# Shaping a minibinder against a bacterial cupin domain

A glutamine, whose amide can both donate and accept hydrogen bonds, sits on a strand of the target amid loops and acidic side chains. This site belongs to a bacterial (S)-ureidoglycine aminohydrolase cupin domain-containing protein, and the binder is a helical minibinder of 79 residues. Nothing here rests on measured binding: every structure and every effect is predicted.

Target sequence: MSAADTVQMLTEDPNRAVTPTLSDYDAHSEGWSETEFQVETGPSTVAGRWVGEPGWVEFDSWPYREFCVIVSGRVAVESSDGTQRFEYGPGDAFTIPQGFSGRWVTLEPTRKVFIGVTE

Starting binder: SMTPQELLEFLRSIVKDAIAAYKRGATPGDVERLRARLRLAKREAEETRQAVAPYDFDQRAVFRLIERAEEKIQDAADQ

Here is the predicted structure of the unmutated complex.
Amino acid sequence: MSAADTVQMLTEDPNRAVTPTLSDYDAHSEGWSETEFQVETGPSTVAGRWVGEPGWVEFDSWPYREFCVIVSGRVAVESSDGTQRFEYGPGDAFTIPQGFSGRWVTLEPTRKVFIGVTE
Amino acid sequence: SMTPQELLEFLRSIVKDAIAAYKRGATPGDVERLRARLRLAKREAEETRQAVAPYDFDQRAVFRLIERAEEKIQDAADQ
């Protein structure tokens, strides 16, 4: 039974979580904690839920355009050149462009829905 | 087909070898062999993605490693 045959809820199933590899970031705060719940994947897409604890990661050239909706908590996104900083809270929706370099800051325990699309 | 873990290791090896090729001065043949390996990895990635549940397939890591491999191979080609 493939995911393409079913309407699915994007859920946080603790038995089906992915923890991204820390070495894939340029830098991270001590004790960085995040979990992805990748519910659906396509050839160029991934969609699901994300849970994170306060902390930060730095990355260079994010690998896909990411559409985010914050369900609870608060985050900041900061560009590596220091020219952009935005905070997002519950109900906010935003995008991170593919190739973006910067820092993701989890300011409070946060949950989000995300869709990643690469081109 | 590869397991998800084997796929990530395969992609990482391509990135590593592309960086090494850049450092030593890659020939056009070296670059062509790296590109062929990456094309194979992309086919394996799609086969593995279809063979496992989404939660067993770290798509973010796969997209990142493919992008890095493309970047490093191009760096080696450009020198």
């Amino acid at each position: 039974m493939s995911a393409a045959d079913t309407v699915q809820m994007l859920t946080e199933d603790p038995n089906r979580a992915v923890t991204p590899t820390l070495s894939d970031y340029d830098a991270h705060s001590e004790g960085w904690s995040e979990t992805e719940f990748q519910v659906e994947t396509g050839p160029s897409t991934v969609a699901g839920r994300w849970v994170g604890e306060p902390g930060w990661v730095e990355f260079d050239s994010w690998p896909y355009r990411e559409f985010c909706v914050i369900v609870s908590g608060r985050v900041a996104v900061e560009s590596s050149d220091g020219t952009q900083r935005f905070e997002y809270g519950p109900g906010d929706a935003f995008t991170i462009p593919q190739g973006f370099s910067g820092r993701w800051v989890t300011l409070e325990p946060t949950r989000k829905v995300f869709i990643g699309v690469t081109e | 087909s590869m397991t998800p873990q084997e796929l990530l290791e395969f992609l990482r090896s391509i990135v590593k070898d592309a960086i090494a090729a850049y450092k030593r001065g890659a020939t056009p043949g070296d670059v062509e062999r790296l590109r062929a390996r990456l094309r194979l990895a992309k086919r394996e990635a799609e086969e593995t993605r279809q063979a496992v549940a989404p939660y067993d397939f770290d798509q973010r890591a796969v997209f990142r490693l493919i992008e890095r491999a493309e970047e490093k191979i191009q760096d080696a080609a450009d020198q």

Each variant makes one mutation in the binder and is compared with the baseline, the best design up to that point.

## Helices 2 and 3 and the loop between them

How does A61L affect the binder's affinity for the target?

Predicted affinity decreases. Binder Ala61, on helix 3, has no consistent contact with the target, and with leucine the complex cannot be modelled confidently. The contacts do not explain this, though the larger side chain may lack room. Alanine stays.

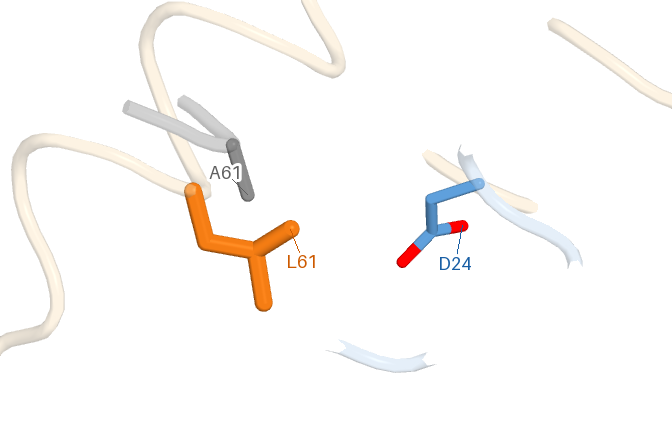
A61L beside target Asp24, with the old side chain gray, the new one orange and the target's residues blue. Each close-up shows one of several predicted models, with close polar atoms joined by dashes; some don't hold up in repeat predictions, and the text doesn't count them.

Does the binder bind better with R49G?

No, it is predicted to bind far worse. From helix 2, Arg49 lies against target Thr41, Gly42 and Pro43 and hydrogen-bonds to the backbone of the first two. Glycine gives no reliable placement, perhaps because it removes those contacts and loosens the helix. Arginine is retained.

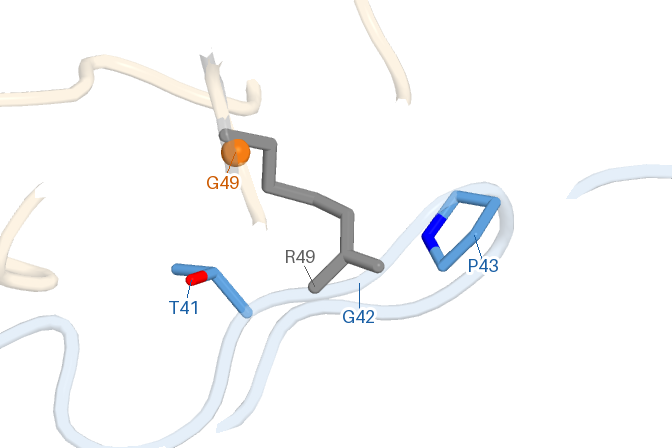
R49G with target Thr41, Gly42 and Pro43.

Is the Y55I variant worse at binding than the baseline?

No, their predicted binding is comparable. In the binder's loop, Tyr55 rests on target Arg16, whereas isoleucine rests on Asn15. Binder Pro54 picks up contact with target Arg16, and binder Arg49 loses touch with target Pro43. These shifts bring no clear benefit, so the baseline stands.

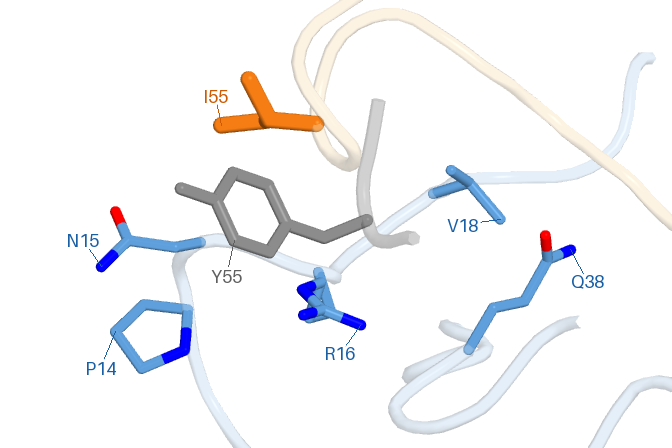
Y55I near target Asn15, Arg16 and Val18.

What does Q59H do to affinity?

Computed affinity falls sharply. Binder Gln59, on helix 3, hydrogen-bonds to the backbone of target Gly42 and Thr45, touches Val46, and bonds through its own backbone to the target's strand glutamine, Gln38. Histidine yields no dependable complex and is dropped. Its rigid ring probably cannot reproduce the geometry of the flexible amide.

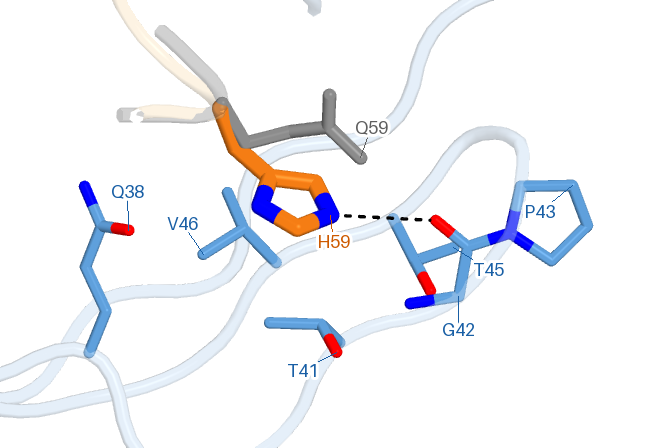
Q59H among target Gln38, Gly42, Thr45 and Val46.

Does Y55F make the binder bind better?

No, predicted binding is worse, and tyrosine stays. Phenylalanine keeps the ring that lies against target Arg16, yet the binder is no longer placed with confidence. Isoleucine also lacks tyrosine's hydroxyl and is tolerated, so the missing group alone cannot explain the loss.

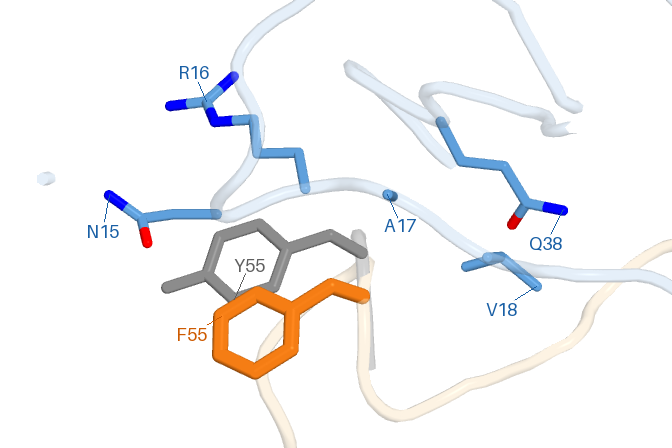
Y55F near target Asn15, Arg16 and Val18.

Is F63Y worse at binding than the baseline?

Yes, far worse by prediction. Binder Phe63 projects from helix 3 and nestles among target Ser44, Thr45, Tyr64 and Thr118. Tyrosine leaves the binding mode uncertain and is set aside. Its hydroxyl may crowd this patch or become buried without a partner.

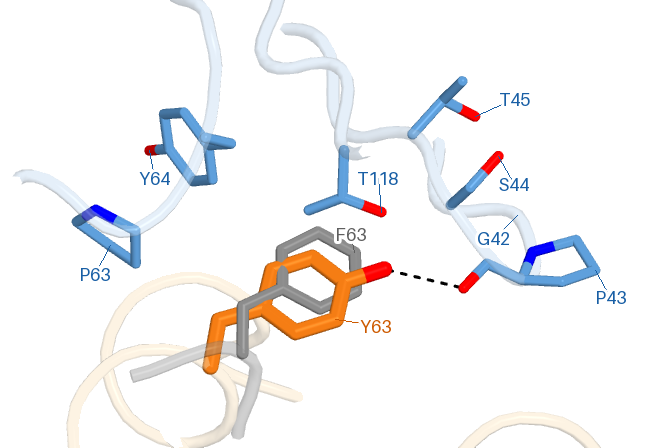
F63Y among target Ser44, Thr45, Tyr64 and Thr118.

## The loop facing target Arg16 and Gln38

How does affinity respond to D58T?

Modelled affinity drops steeply. Binder Asp58 touches target Val18 and sits near the like charge of target Glu36. Threonine removes that charge but produces no convincing complex. Aspartate may help shape the turn into helix 3, and it is kept.

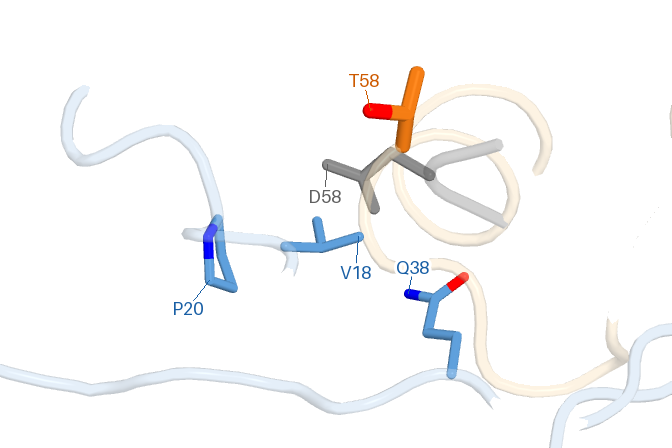
D58T laid onto the earlier design's pose, with target Val18, Pro20 and Gln38.

Does the binder hold the target better with P54N?

Yes, it is predicted to bind far better. Pro54 leans on target Val39 and Glu40, while asparagine makes a backbone hydrogen bond with target Arg16. On helix 3, binder Arg60 gains a backbone hydrogen bond to target Gln38, and binder Arg64 gains contact with target Tyr25 and a salt bridge to Glu36. Replacing proline frees a backbone NH and relaxes the loop, which may let the helix seat better. P54N enters the baseline.

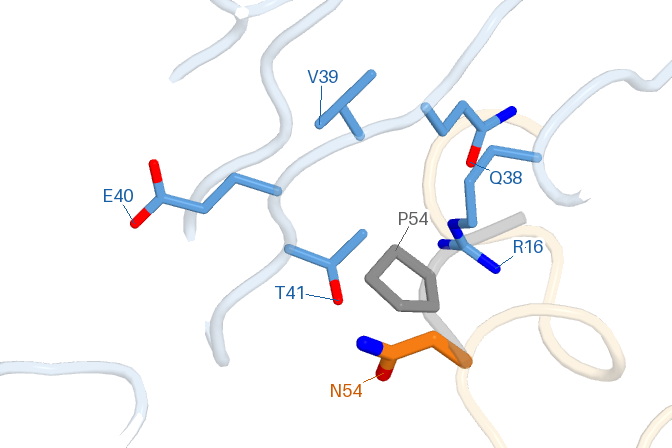
P54N with target Arg16, Gln38, Val39 and Glu40.

Is Y55E worse at binding than this new baseline?

No, it is predicted to be better, and it is carried forward. Tyrosine now only grazes target Asn15 and Arg16, and glutamate does the same, so the contacts leave the gain unexplained. A flexible polar side chain may simply suit this position.

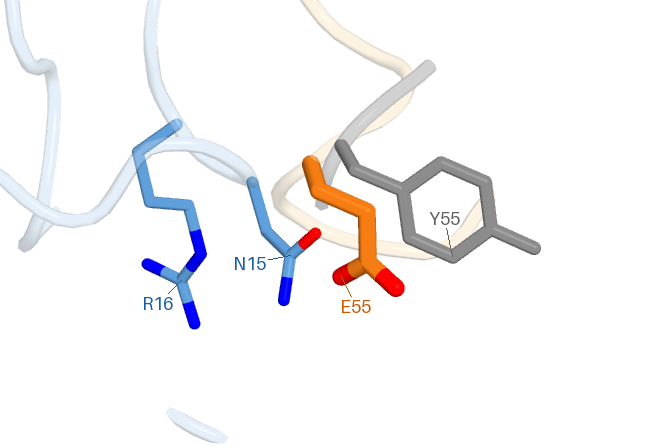
Y55E beside target Asn15 and Arg16.

## Helix 3 along target Ser61 and Asp26

What is the effect of E67L on affinity?

Expected affinity decreases. Binder Glu67 hydrogen-bonds to target Ser61 and Gln98 while lying against Ser61 and Pro63. Leucine preserves the packing but neither bond. Other contacts shift too: target Thr41, for example, loses a hydrogen bond with binder Asn54 and gains one with binder Arg49. The polar tip appears to matter, and glutamate stays.

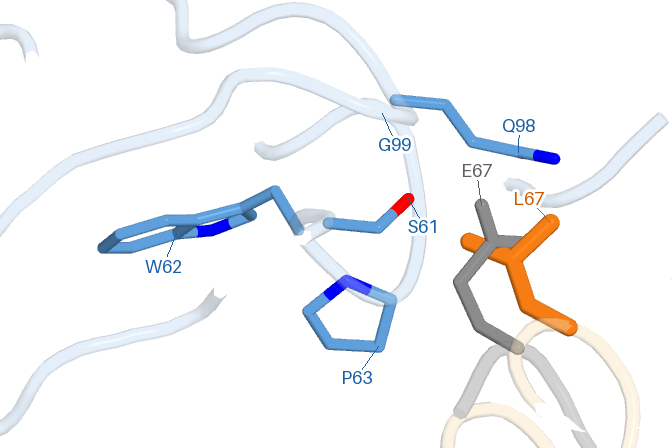
E67L with target Ser61, Pro63 and Gln98.

Does the binder bind better with R68N?

No, predicted binding is much worse. Binder Arg68 hydrogen-bonds to the backbone of target Ser23 and Asp24 and forms a salt bridge with Asp26. Asparagine, short and neutral, probably cannot span these partners. No trustworthy complex emerges, and the baseline holds.

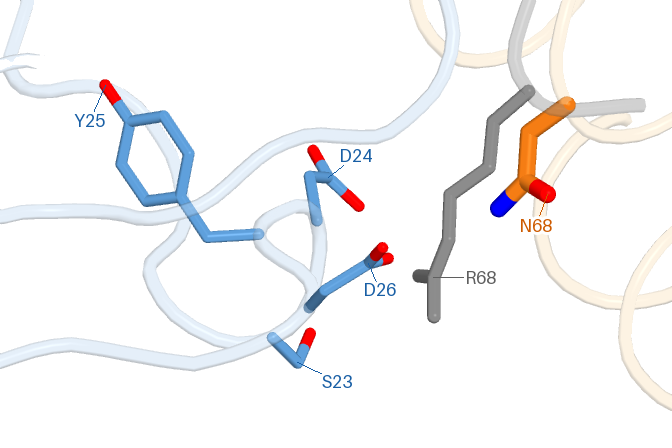
R68N with target Ser23, Asp24, Tyr25 and Asp26.

Is the R68L variant a poorer binder than the baseline?

Yes, far poorer in the predictions. Leucine offers a nonpolar surface but cannot replace the arginine's hydrogen bonds or its salt bridge to target Asp26, and the binder's placement is again uncertain. Both replacements suggest a need for reach and positive charge, so Arg68 remains.

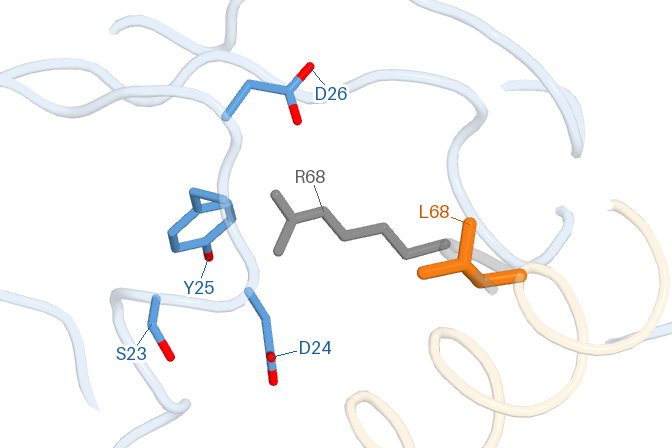
R68L with target Ser23, Asp24, Tyr25 and Asp26.

## The loop and the start of helix 3

How does E55Q affect affinity?

It has no discernible effect on predicted affinity. Glu55 only brushes target Asn15 and Arg16. Glutamine settles against Arg16, while binder Arg68 loses its hydrogen bond to the backbone of target Asp24. A negative charge therefore seems unnecessary at position 55, although the baseline keeps glutamate.

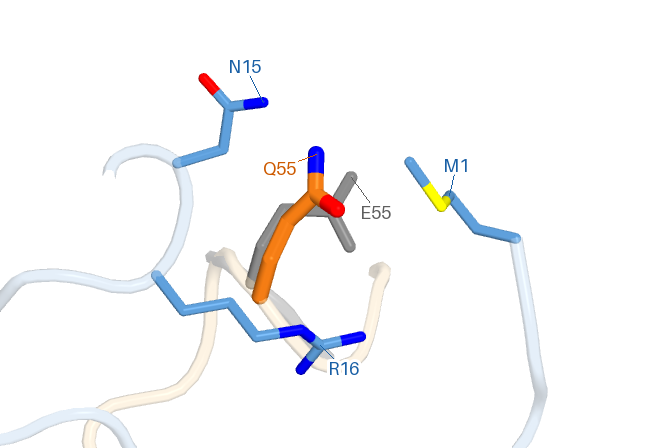
E55Q with target Met1, Asn15 and Arg16.

Does D58Q improve binding?

No, computed binding is far worse. In this baseline, Asp58 hydrogen-bonds to target Gln38 while remaining close to target Glu36. With the longer, neutral glutamine, the binder has no well-defined place on the target. Together with D58T, this suggests that the short carboxylate is worth more than any repulsion costs. Aspartate stays.

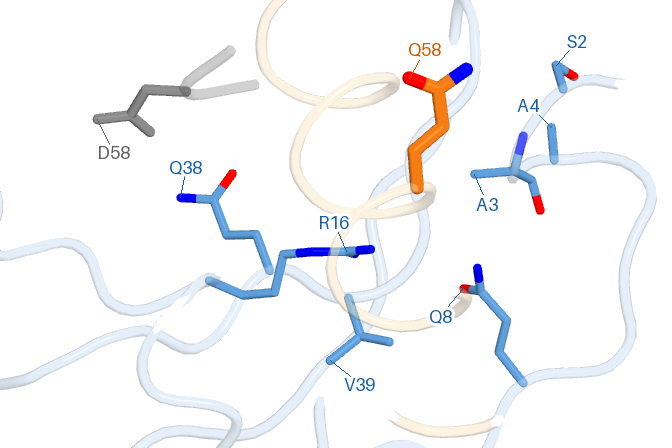
D58Q laid onto the earlier design's pose, with target residues including Arg16, Gln38 and Val39.

Does F63M bind worse than the baseline?

Yes, it is expected to bind much worse. Binder Phe63 now touches target Val46 as well as Ser44, Thr45, Tyr64 and Thr118. Methionine is also hydrophobic, but gives no reliable complex and is not kept. Since tyrosine fares badly too, the patch seems to prefer a flat, wholly nonpolar ring.

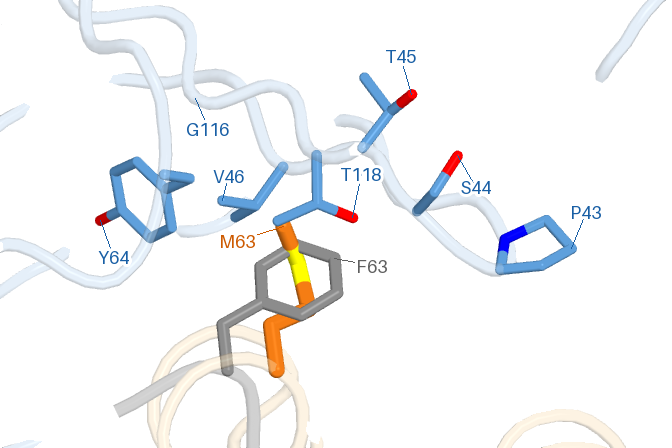
F63M among target Ser44, Thr45, Val46, Tyr64 and Thr118.

## Helix 3 beside target Asp60 and Asp24

What does E71K do to affinity?

Predicted affinity increases. Binder Glu71 touches target Ser61 but puts a negative charge near target Asp60. Lysine lies against both residues. It shows no salt bridge, so the likely benefit is the exchange of repulsion for a compatible charge. E71K joins the baseline.

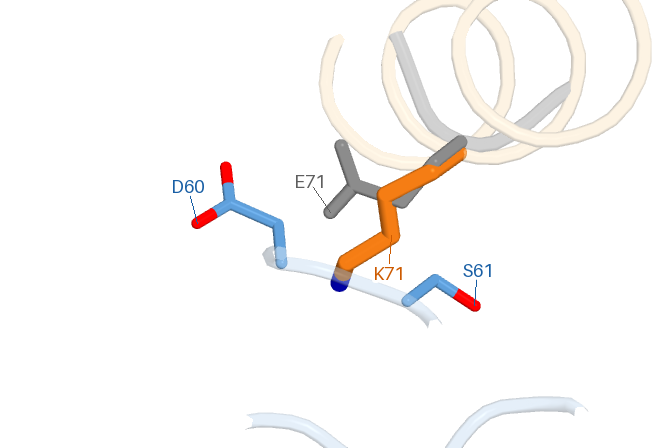
E71K beside target Asp60 and Ser61.

Does the binder bind better with L65H?

No, modelled binding is far worse. Leu65 rests on target Asp24, and histidine keeps that contact and adds a hydrogen bond. Some contacts also form elsewhere, but binder Arg60 loses its salt bridge to target Glu66, binder Arg68 its bond to target Ser23, and binder Arg12 its packing against target Thr21. Binder Asp75 also comes near the like charge of target Asp60. The local gain may come at the cost of the wider fit, and leucine stays.

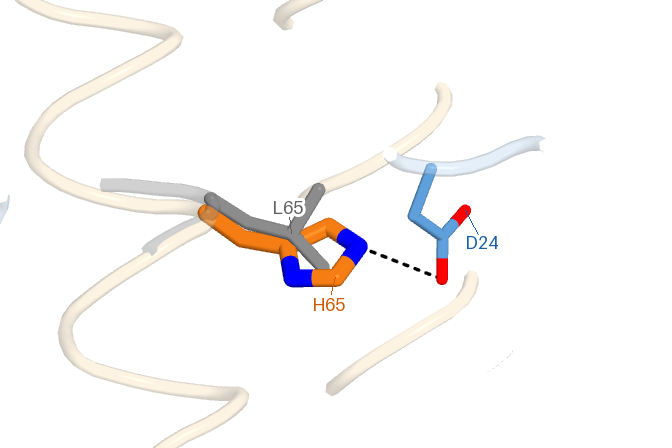
L65H beside target Asp24.

## The whole interface

The best design overall is P54N/Y55E/E71K. Its interface is modelled with confidence, and it is predicted to bind far better than the start.

Its sequence: SMTPQELLEFLRSIVKDAIAAYKRGATPGDVERLRARLRLAKREAEETRQAVANEDFDQRAVFRLIERAEKKIQDAADQ

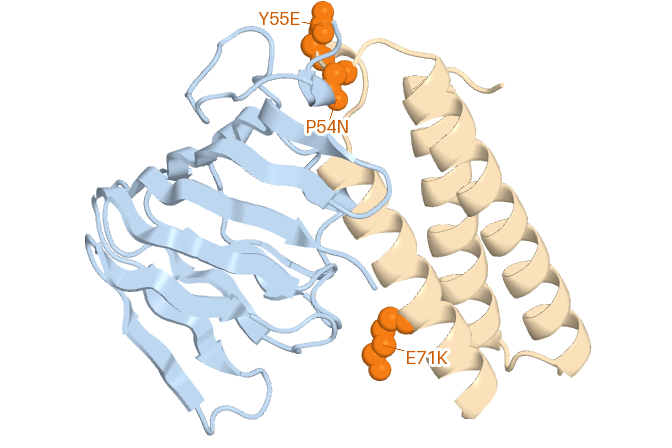
The final complex, with the target pale blue, the binder pale orange and the side chains of P54N/Y55E/E71K as orange spheres.

The predictions favor an interface carried by binder helix 3. They call for an amide at Gln59 to meet the target's backbone, an unsubstituted aromatic ring at Phe63, and a hydrogen-bonding tip at Glu67. Long, positive side chains suit the target's acids: binder Arg60 and Arg64 pair with target Glu36, binder Arg68 and Lys72 pair with target Asp26, and binder Lys71 lies against target Asp60. Arg12 and Arg49 add support from the binder's other helices.

In the binder's loop, the predictions favor Asn54, which in the final design hydrogen-bonds to target Val39 and Thr41, along with glutamate or glutamine at 55 and aspartate at 58. They weigh against glycine at 49, proline at 54, phenylalanine at 55, leucine at 61 or 67, histidine at 59 or 65, tyrosine or methionine at 63, and shorter neutral residues at 68. Like charges need judging one at a time: reversing Glu71 improves predicted binding, while both neutral replacements for Asp58 weaken it greatly.